Mutating a nanobody against a lumazine-binding protein

The starting design is a 125-residue nanobody that sits against a lumazine-binding protein from Christiangramia, mainly through its CDR2 and CDR3 loops. Every structure and binding outcome here is computed, not measured.

Target: MKKIIFAAILLLNMTAFSQTEDSLNTPKKLVEDFFKAFHEQDTVKLKSFAVDGMKLQSVSTDTDGNTKITSEVFSKFIKGIASIPSEVPFKEELHEFKIEENGLLATVTTPYSFYYNGNFSHCGVNSFQLVKFDGEWKIVYLIDTRTKKDCN

Starting binder: QVQLVESGGGSVQAGGSLRLSCAASGTTSDIVVMGWFRQAPGKEREGVAALDIRLESTYYADSVKGRFTVSLDNAKNTVYLQMNSLKPEDTALYYCAAAEWWFPFGYSPLFYDYWGQGTQVTVSA

Structure prediction before any mutation:
């Protein structure tokens, strides 16, 4: 009787592992896990999602209505996240995912709202470029838009 | 290539007001944030207020919220800090700073690319 119960427990554990591993290896899950690490200020985990030297850009409109692009190095962005006091809440709320996947390349587009210290800051759209390296998705490029217009 | 010049510092009694100015010159078209920092003797430089130029959003340290107001005059490339209800603990050297990349939580001086010379504010009891 004891041997049969032991075998049943092992079989249940194997099936759970398989389903969990499959759900963790998608472009969508990568972006979800990126923002989870962002909110936790887990800089080690944040770095793990991107290639070395990953580029960040942000698009906005100046006061004259002209489109402007600013750029930052990912390591400096990581240091910025780490500098937020732990008692200060912040949240990037993602509203939907649009995903295009073609072999080794994926794009993930996410409209978002950003909150800092309990207050609405801005909204926009994130655009991630992902590449698959040895079966693992990595961020190679991230650009967003930032605006206070037509946010909802 | 961006130069920042502060003015408007001085001495005032507690409860008084001062208005600081920061004039930006040079290649200012890529500046996305301007901020005010202060440093009292023997203390670290701390963020006071910031203005996101693109979003026109303002941010304040808790110690100055409701008393200080940051504003922008685009025509003059000038940022102002209106300081009301001044207290002796507001005594410090005040710096203007600017950056070409910004995130809404960046009160750290490490993320600002350009700095002014500072202007002294002294508040007597």
């Amino acid at each position: 009787m004891k041997k049969i119960i032991f075998a049943a427990i092992l079989l249940l554990n194997m099936t759970a592992f398989s389903q969990t591993e499959d759900s963790l290896n998608t472009p969508k899950k990568l972006v979800e896990d990126f923002f989870k690490a962002f909110h936790e200020q887990d800089t080690v985990k944040l770095k793990s999602f991107a290639v070395d030297g990953m580029k960040l850009q942000s698009v906005s409109t100046d006061t004259d209505g002209n489109t402007k692009i600013t750029s930052e190095v990912f390591s400096k962005f990581i240091k910025g996240i780490a500098s937020i006091p732990s008692e200060v809440p912040f949240k990037e709320e993602l509203h939907e995912f649009k995903i295009e996947e073609n072999g080794l390349l994926a794009t993930v587009t996410t409209p978002y709202s950003f909150y800092y210290n309990g207050n609405f800051s801005h909204c926009g759209v994130n655009s991630f470029q992902l590449v698959k390296f040895d079966g693992e998705w990595k961020i190679v490029y991230l650009i967003d838009t930032r605006t206070k217009k037509d946010c909802n | 290539q961006v130069q920042l010049v502060e003015s408007g510092g001085g001495s005032v009694q507690a409860g008084g007001s001062l208005r600081l100015s920061c004039a930006a010159s040079g290649t200012t078209s890529d500046i996305v944030v301007m901020g005010w920092f202060r440093q009292a003797p023997g203390k670290e430089r701390e963020g006071v207020a910031a203005l996101d130029i693109r979003l026109e959003s303002t941010y304040y340290a808790d110690s100055v919220k409701g008393r200080f107001t940051v504003s922008l005059d685009n025509a003059k490339n000038t940022v102002y800090l209106q300081m009301n209800s001044l207290k002796p603990e507001d005594t410090a050297l005040y710096y203007c700073a600017a950056a070409e990349w910004w995130f809404p939580f960046g009160y750290s001086p490490l993320f600002y690319d350009y700095w002014g010379q500072g202007t002294q504010v002294t508040v007597s009891a």

Numbering runs sequentially along each chain, with no antibody scheme. In CDR2, binder R54 lies on the target's strands and L55 rests near target H122. In CDR3, binder F103, F105 and F111 cover the helix around target G80, while binder D113 forms a salt bridge with target K76.

Round 1 tries S29N+L55S+S57D+E100L. Binder L55 packs against target H122, T147 and K148, and binder S57 hydrogen-bonds to that lysine; the other two contribute little contact. Modelled with the target, the variant is seemingly a much weaker binder. It finds no reliable pose, perhaps because serine cannot replace leucine's nonpolar surface.

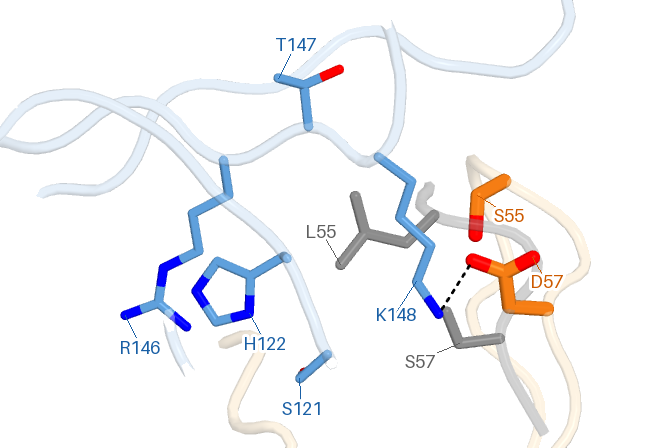
L55S and S57D near target H122, T147 and K148, with old side chains gray, new ones orange and target residues blue. Here and below, any dashes link polar atoms that lie close in one sampled model; the text counts only contacts that most of the models share.

Round 2 tries S29D+L55F+S57F+Y59S, putting rings at those two CDR2 contacts and replacing binder Y59, which hydrogen-bonds to target S121. Predicted binding is far lower, with no dependable pose. Hydrophobicity alone may not suffice at position 55.

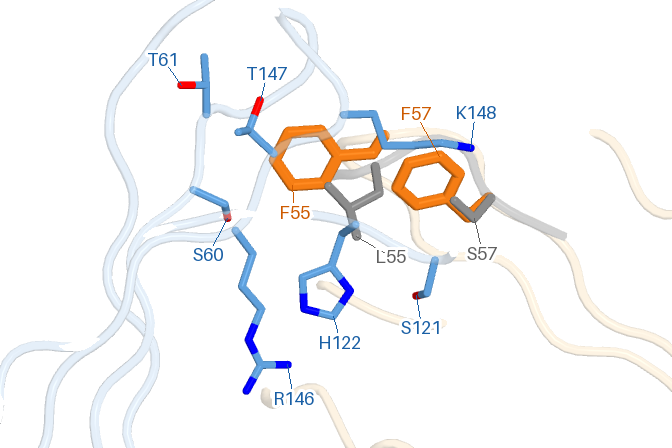
L55F and S57F, overlaid on the earlier pose, near target H122 and K148.

Round 3 tries F103T+P104A+F111Y. Binder F103 touches target G80, P104 touches target F114, and F111 spans target K76, K79 and G80. This set weakens the predicted interaction. Binder A104 adds target Y116, but T103 has no lasting contact and Y111 keeps only target G80, suggesting that uncovering the helix is costly.

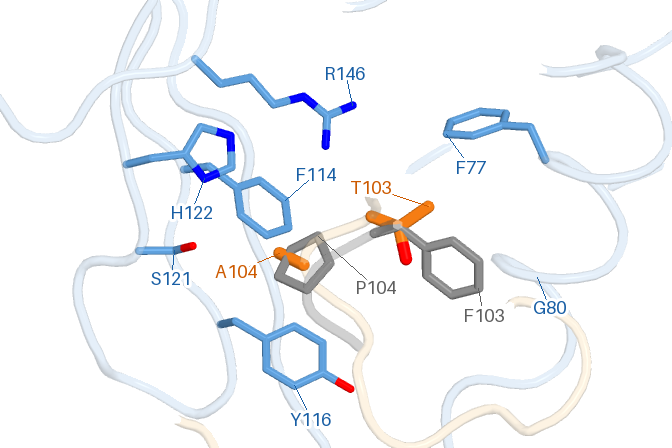
P104A and F103T near target G80, F114 and Y116.

Round 4 tries R54Q+L55S+F103K. Besides the leucine and the helix-facing ring, it replaces binder R54, which lies against target S60, D62 and K68. The computed outcome is a large loss of binding. No clear pose emerges, plausibly because two hydrophobic contacts turn polar.

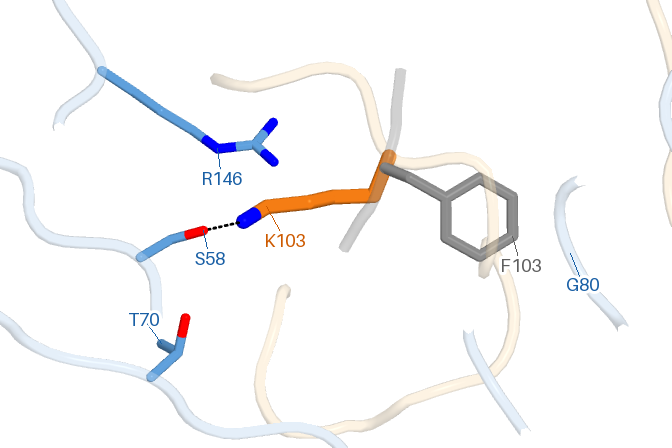
F103K near target S58, T70, G80 and R146.

Round 5 revisits those contacts with R54K+L55D+F103R. This binder is predicted to underperform the baseline badly, again without a settled pose. Keeping the charge at 54 apparently cannot offset charging two nonpolar positions.

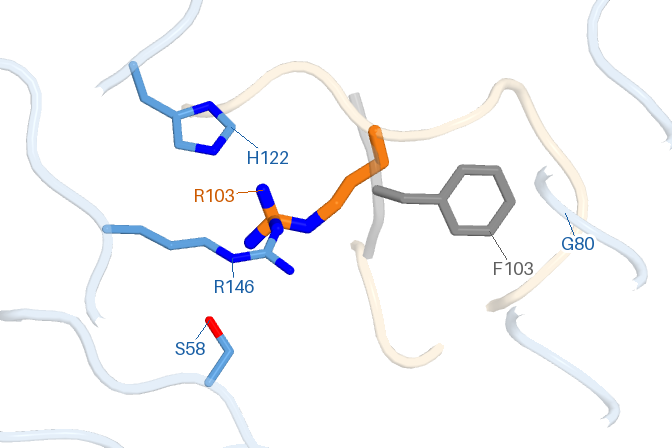
F103R near target G80, H122 and R146.

Round 6 tries V32E+I53F+L55G. Binder V32 and I53 only graze target T70 and T63, respectively, while L55 packs beside target H122. Predicted affinity falls steeply, and the pose is unresolved. Removing the leucine side chain is a likely cause, though not an isolated one.

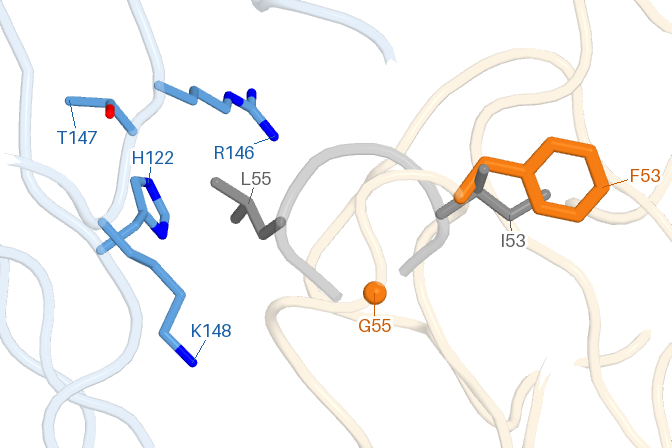
L55G and I53F, overlaid on the earlier pose, near target H122 and T147.

Round 7 tries R54Y+W102A+F111M. Binder R54 lies on the strands, W102 hydrogen-bonds through its backbone to target R146, and F111 covers the helix. The modelled variant is seemingly a stronger binder and becomes the baseline. Binder Y54 packs against target D62 and K68, A102 keeps the backbone bond, M111 only brushes the helix, and F103 gains target I81. The tryptophan ring looks dispensable, since alanine offers the same backbone, but no single mutation can be credited.

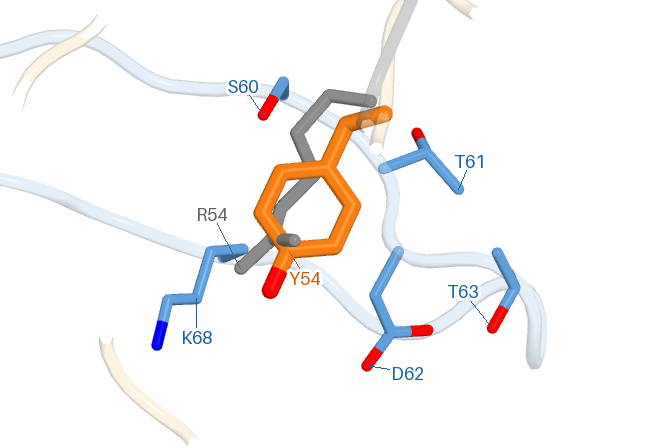
R54Y near target S60, D62 and K68.

Round 8 tries Y54G+W101S+F105N. Binder Y54 rests on target D62 and K68, W101 spans target L56 to S58 and T70 to E72, and F105 meets target I84, F114 and Y116. Predicted binding is lower. Binder G54 hardly makes contact, S101 retains only target E72, and N105 loses target F114. Removing three rings probably sacrifices too much packing.

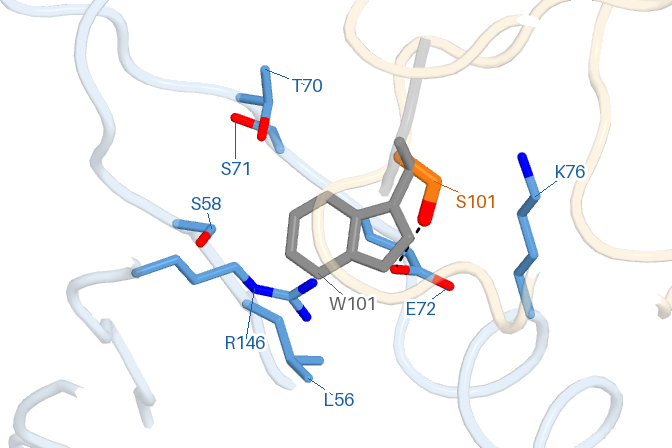
W101S near target L56, S58, T70 and E72.

Round 9 tries I53H+F105M+S108Q+L110S. Binder F105 occupies that same hydrophobic patch, S108 hydrogen-bonds to target S83, and the other two are peripheral. The combination weakens the modelled interaction. Binder M105 gains a backbone bond to target Y116 but loses target F114, and binder Q108 touches target S83 without bonding. Either loss could matter.

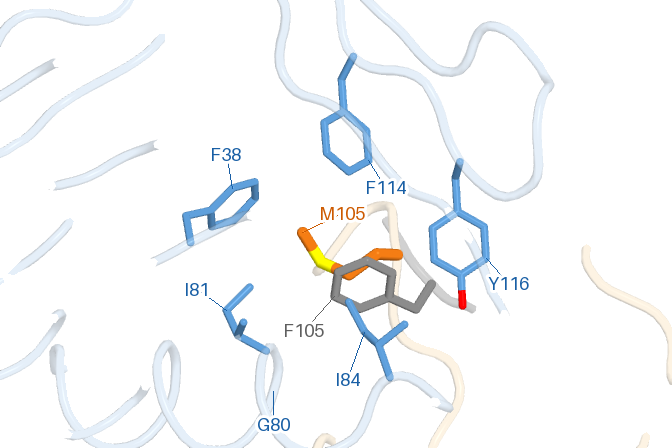
F105M near target I84, F114 and Y116.

Round 10 tries L55A+W101Y+S108Y, altering the leucine against target H122 and R146 to K148, the tryptophan across the strands, and the serine bonded to target S83. The outcome is a large predicted loss of binding. No trustworthy pose remains to explain it, although shortening binder L55 fits the earlier pattern.

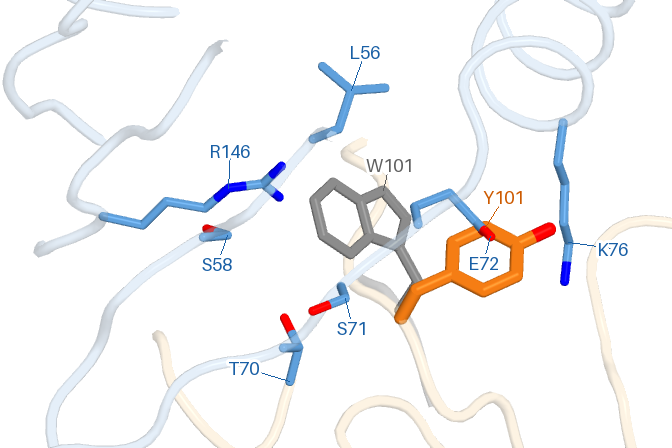
W101Y, overlaid on the earlier pose, near target L56, T70 and E72.

Round 11 tries D30N+W101G+F103Y. Binder D30 forms a salt bridge with target K68, W101 covers the strands, and F103 touches target F77, G80 and I81. This binder is predicted to outbind the baseline and replaces it. The pose shifts: binder N30 bonds to the backbone of target S71, and the backbones of binder G101 and Y103 bond to target T70 and E72, respectively. The tyrosine packs against target L56, F77 and D144, possibly using room the tryptophan vacates.

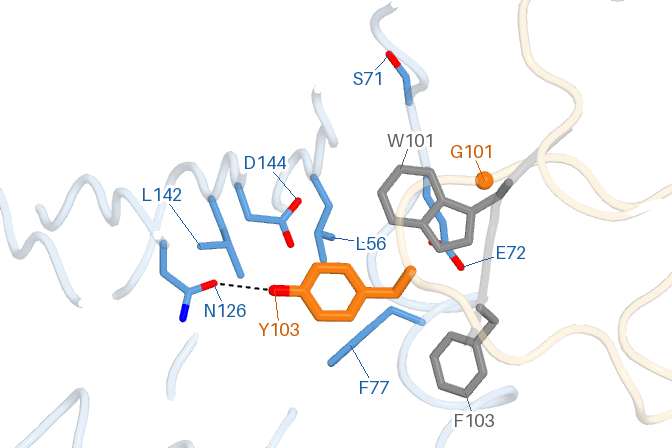
F103Y and W101G near target L56, E72, F77 and D144.

Round 12 tries T28I+G101S+F105Y. Binder T28 has no regular partner, G101 bonds to target T70, and F105 packs against target I84, F114 and Y116. Computed binding is lower. In a shifted pose, binder S101 bonds to target E72 and Y105 to target Y116 and R146, but binder N30 loses target T70 and S71. The new bonds may not repay the displaced contacts.

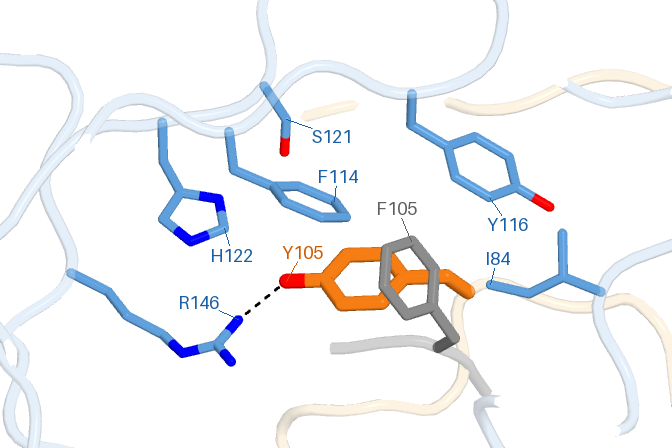
F105Y near target F114, Y116 and R146.

Round 13 tries D52Q+L55E+P104N. Binder D52 and P104 skim target R146, while L55 packs against target H122 and R146 to K148. These mutations greatly weaken the predicted interaction. Binder E55 forms a salt bridge with target R146 but leaves target T147 and K148, and binder S57 loses its bond to that lysine. A charge pair seems a poor substitute for leucine's packing.

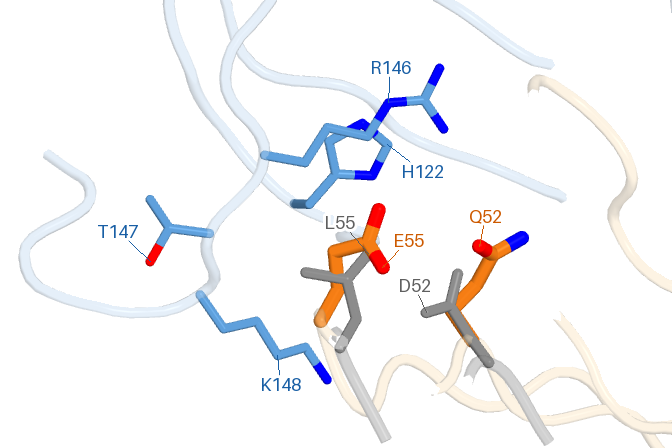
L55E and D52Q near target H122, R146 and K148.

Round 14 tries E56L+S57D+P104G+F105Y. Binder E56 grazes target T63, S57 bonds to target K148, P104 skims target R146, and F105 occupies its hydrophobic patch. The outcome is a predicted gain in binding, and all four carry forward. The pose moves, with binder L56 against target T63, G104 brushing the helix, and Y105 lacking a steady partner. Binder D57 bonds to target S121 and pairs with the positive charge of target K148, while binder Y103 gains target F38 and G80. These additions may outweigh the packing lost at 105.

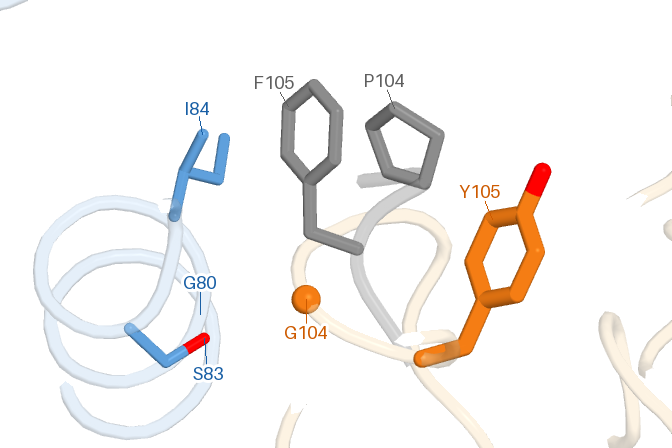
F105Y and P104G near target G80, S83 and I84, with the old binder overlaid on the new pose.

Round 15 tries I31S+D57Y+Y103I. Binder I31 grazes target T70, D57 holds the salt bridge, and Y103 nestles among target F38, F77, G80, I81 and F114. Expected affinity drops. Binder Y57 still makes hydrogen bonds but cannot pair charges, and I103 gains target I84 while losing target F38 and F114. Both the charge and the aromatic contacts are probably missed.

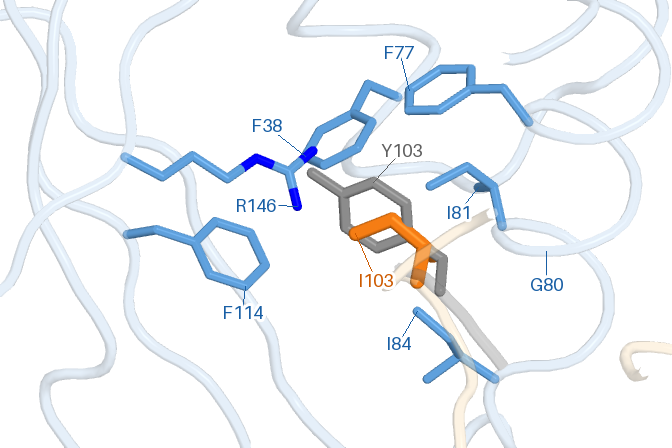
Y103I near target F38, F77, I81 and F114.

Round 16 tries I53V+A99L+G101S+G106P. Binder I53 lightly touches target T63, A99 target K76, and G101 target E72 and K76; binder G106 has no stable contact. In the modelled complex, the variant is seemingly a stronger binder, and it is kept. Binder V53, L99 and P106 are marginal contacts, but S101 hydrogen-bonds to target E72 and packs against target K76. The backbones of binder A102 and Y105 gain bonds to target E72 and S83, respectively. Proline may steady the loop; since serine at 101 also appears in two losing rounds, any benefit from it probably depends on its surroundings.

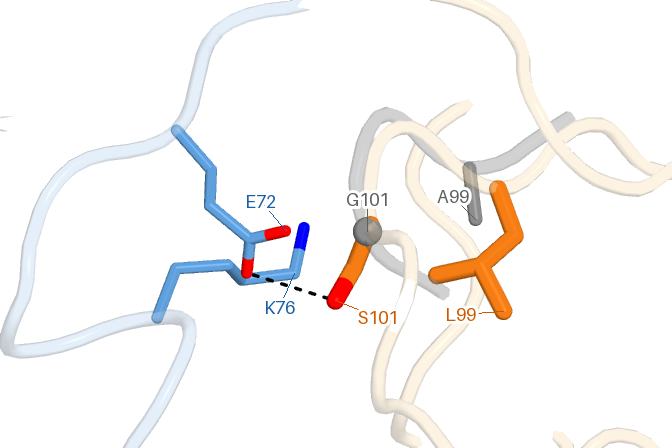
G101S and A99L near target E72 and K76.

This design is the best overall, predicted to bind far better than the start. It carries D30N+I53V+R54Y+E56L+S57D+A99L+W101S+W102A+F103Y+P104G+F105Y+G106P+F111M.

Final binder: QVQLVESGGGSVQAGGSLRLSCAASGTTSNIVVMGWFRQAPGKEREGVAALDVYLLDTYYADSVKGRFTVSLDNAKNTVYLQMNSLKPEDTALYYCAALESAYGYPYSPLMYDYWGQGTQVTVSA

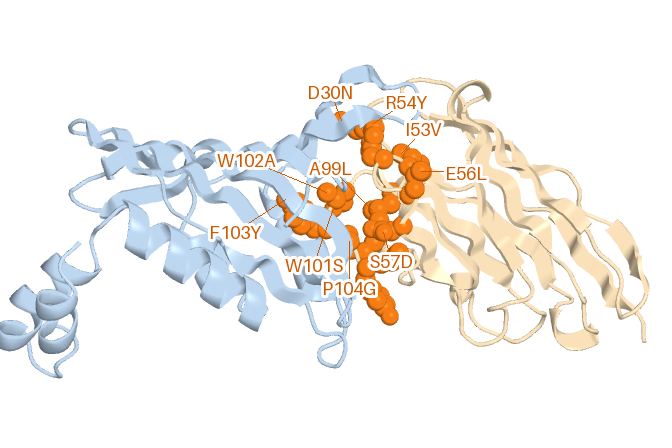
The final complex, with the target pale blue, the binder pale orange and side chains that differ from the start as orange spheres.

What does this target want? The mutations come in groups, so each preference is an inference. In CDR2, the predictions favor leucine at binder 55 against target H122 and R146 to K148. Around it they favor tyrosine at 54 on the strands, leucine at 56 by target T63, and aspartate at 57 facing target K148.

In CDR3, they favor an aromatic ring at binder 103 against target F77 and I81, preceded by small residues at 101 and 102 that can bond to target E72. Tyrosine at binder 105 covers target S83 to P85, methionine at 111 lies along the helix, and the unmutated aspartate at 113 pairs with target K76.

The predictions argue against removing the ring at binder 103 or stripping several aromatic contacts at once. Above all, they disfavor replacing binder L55: every variant that does so, whether with a small, polar, acidic or aromatic residue, suffers a large predicted loss.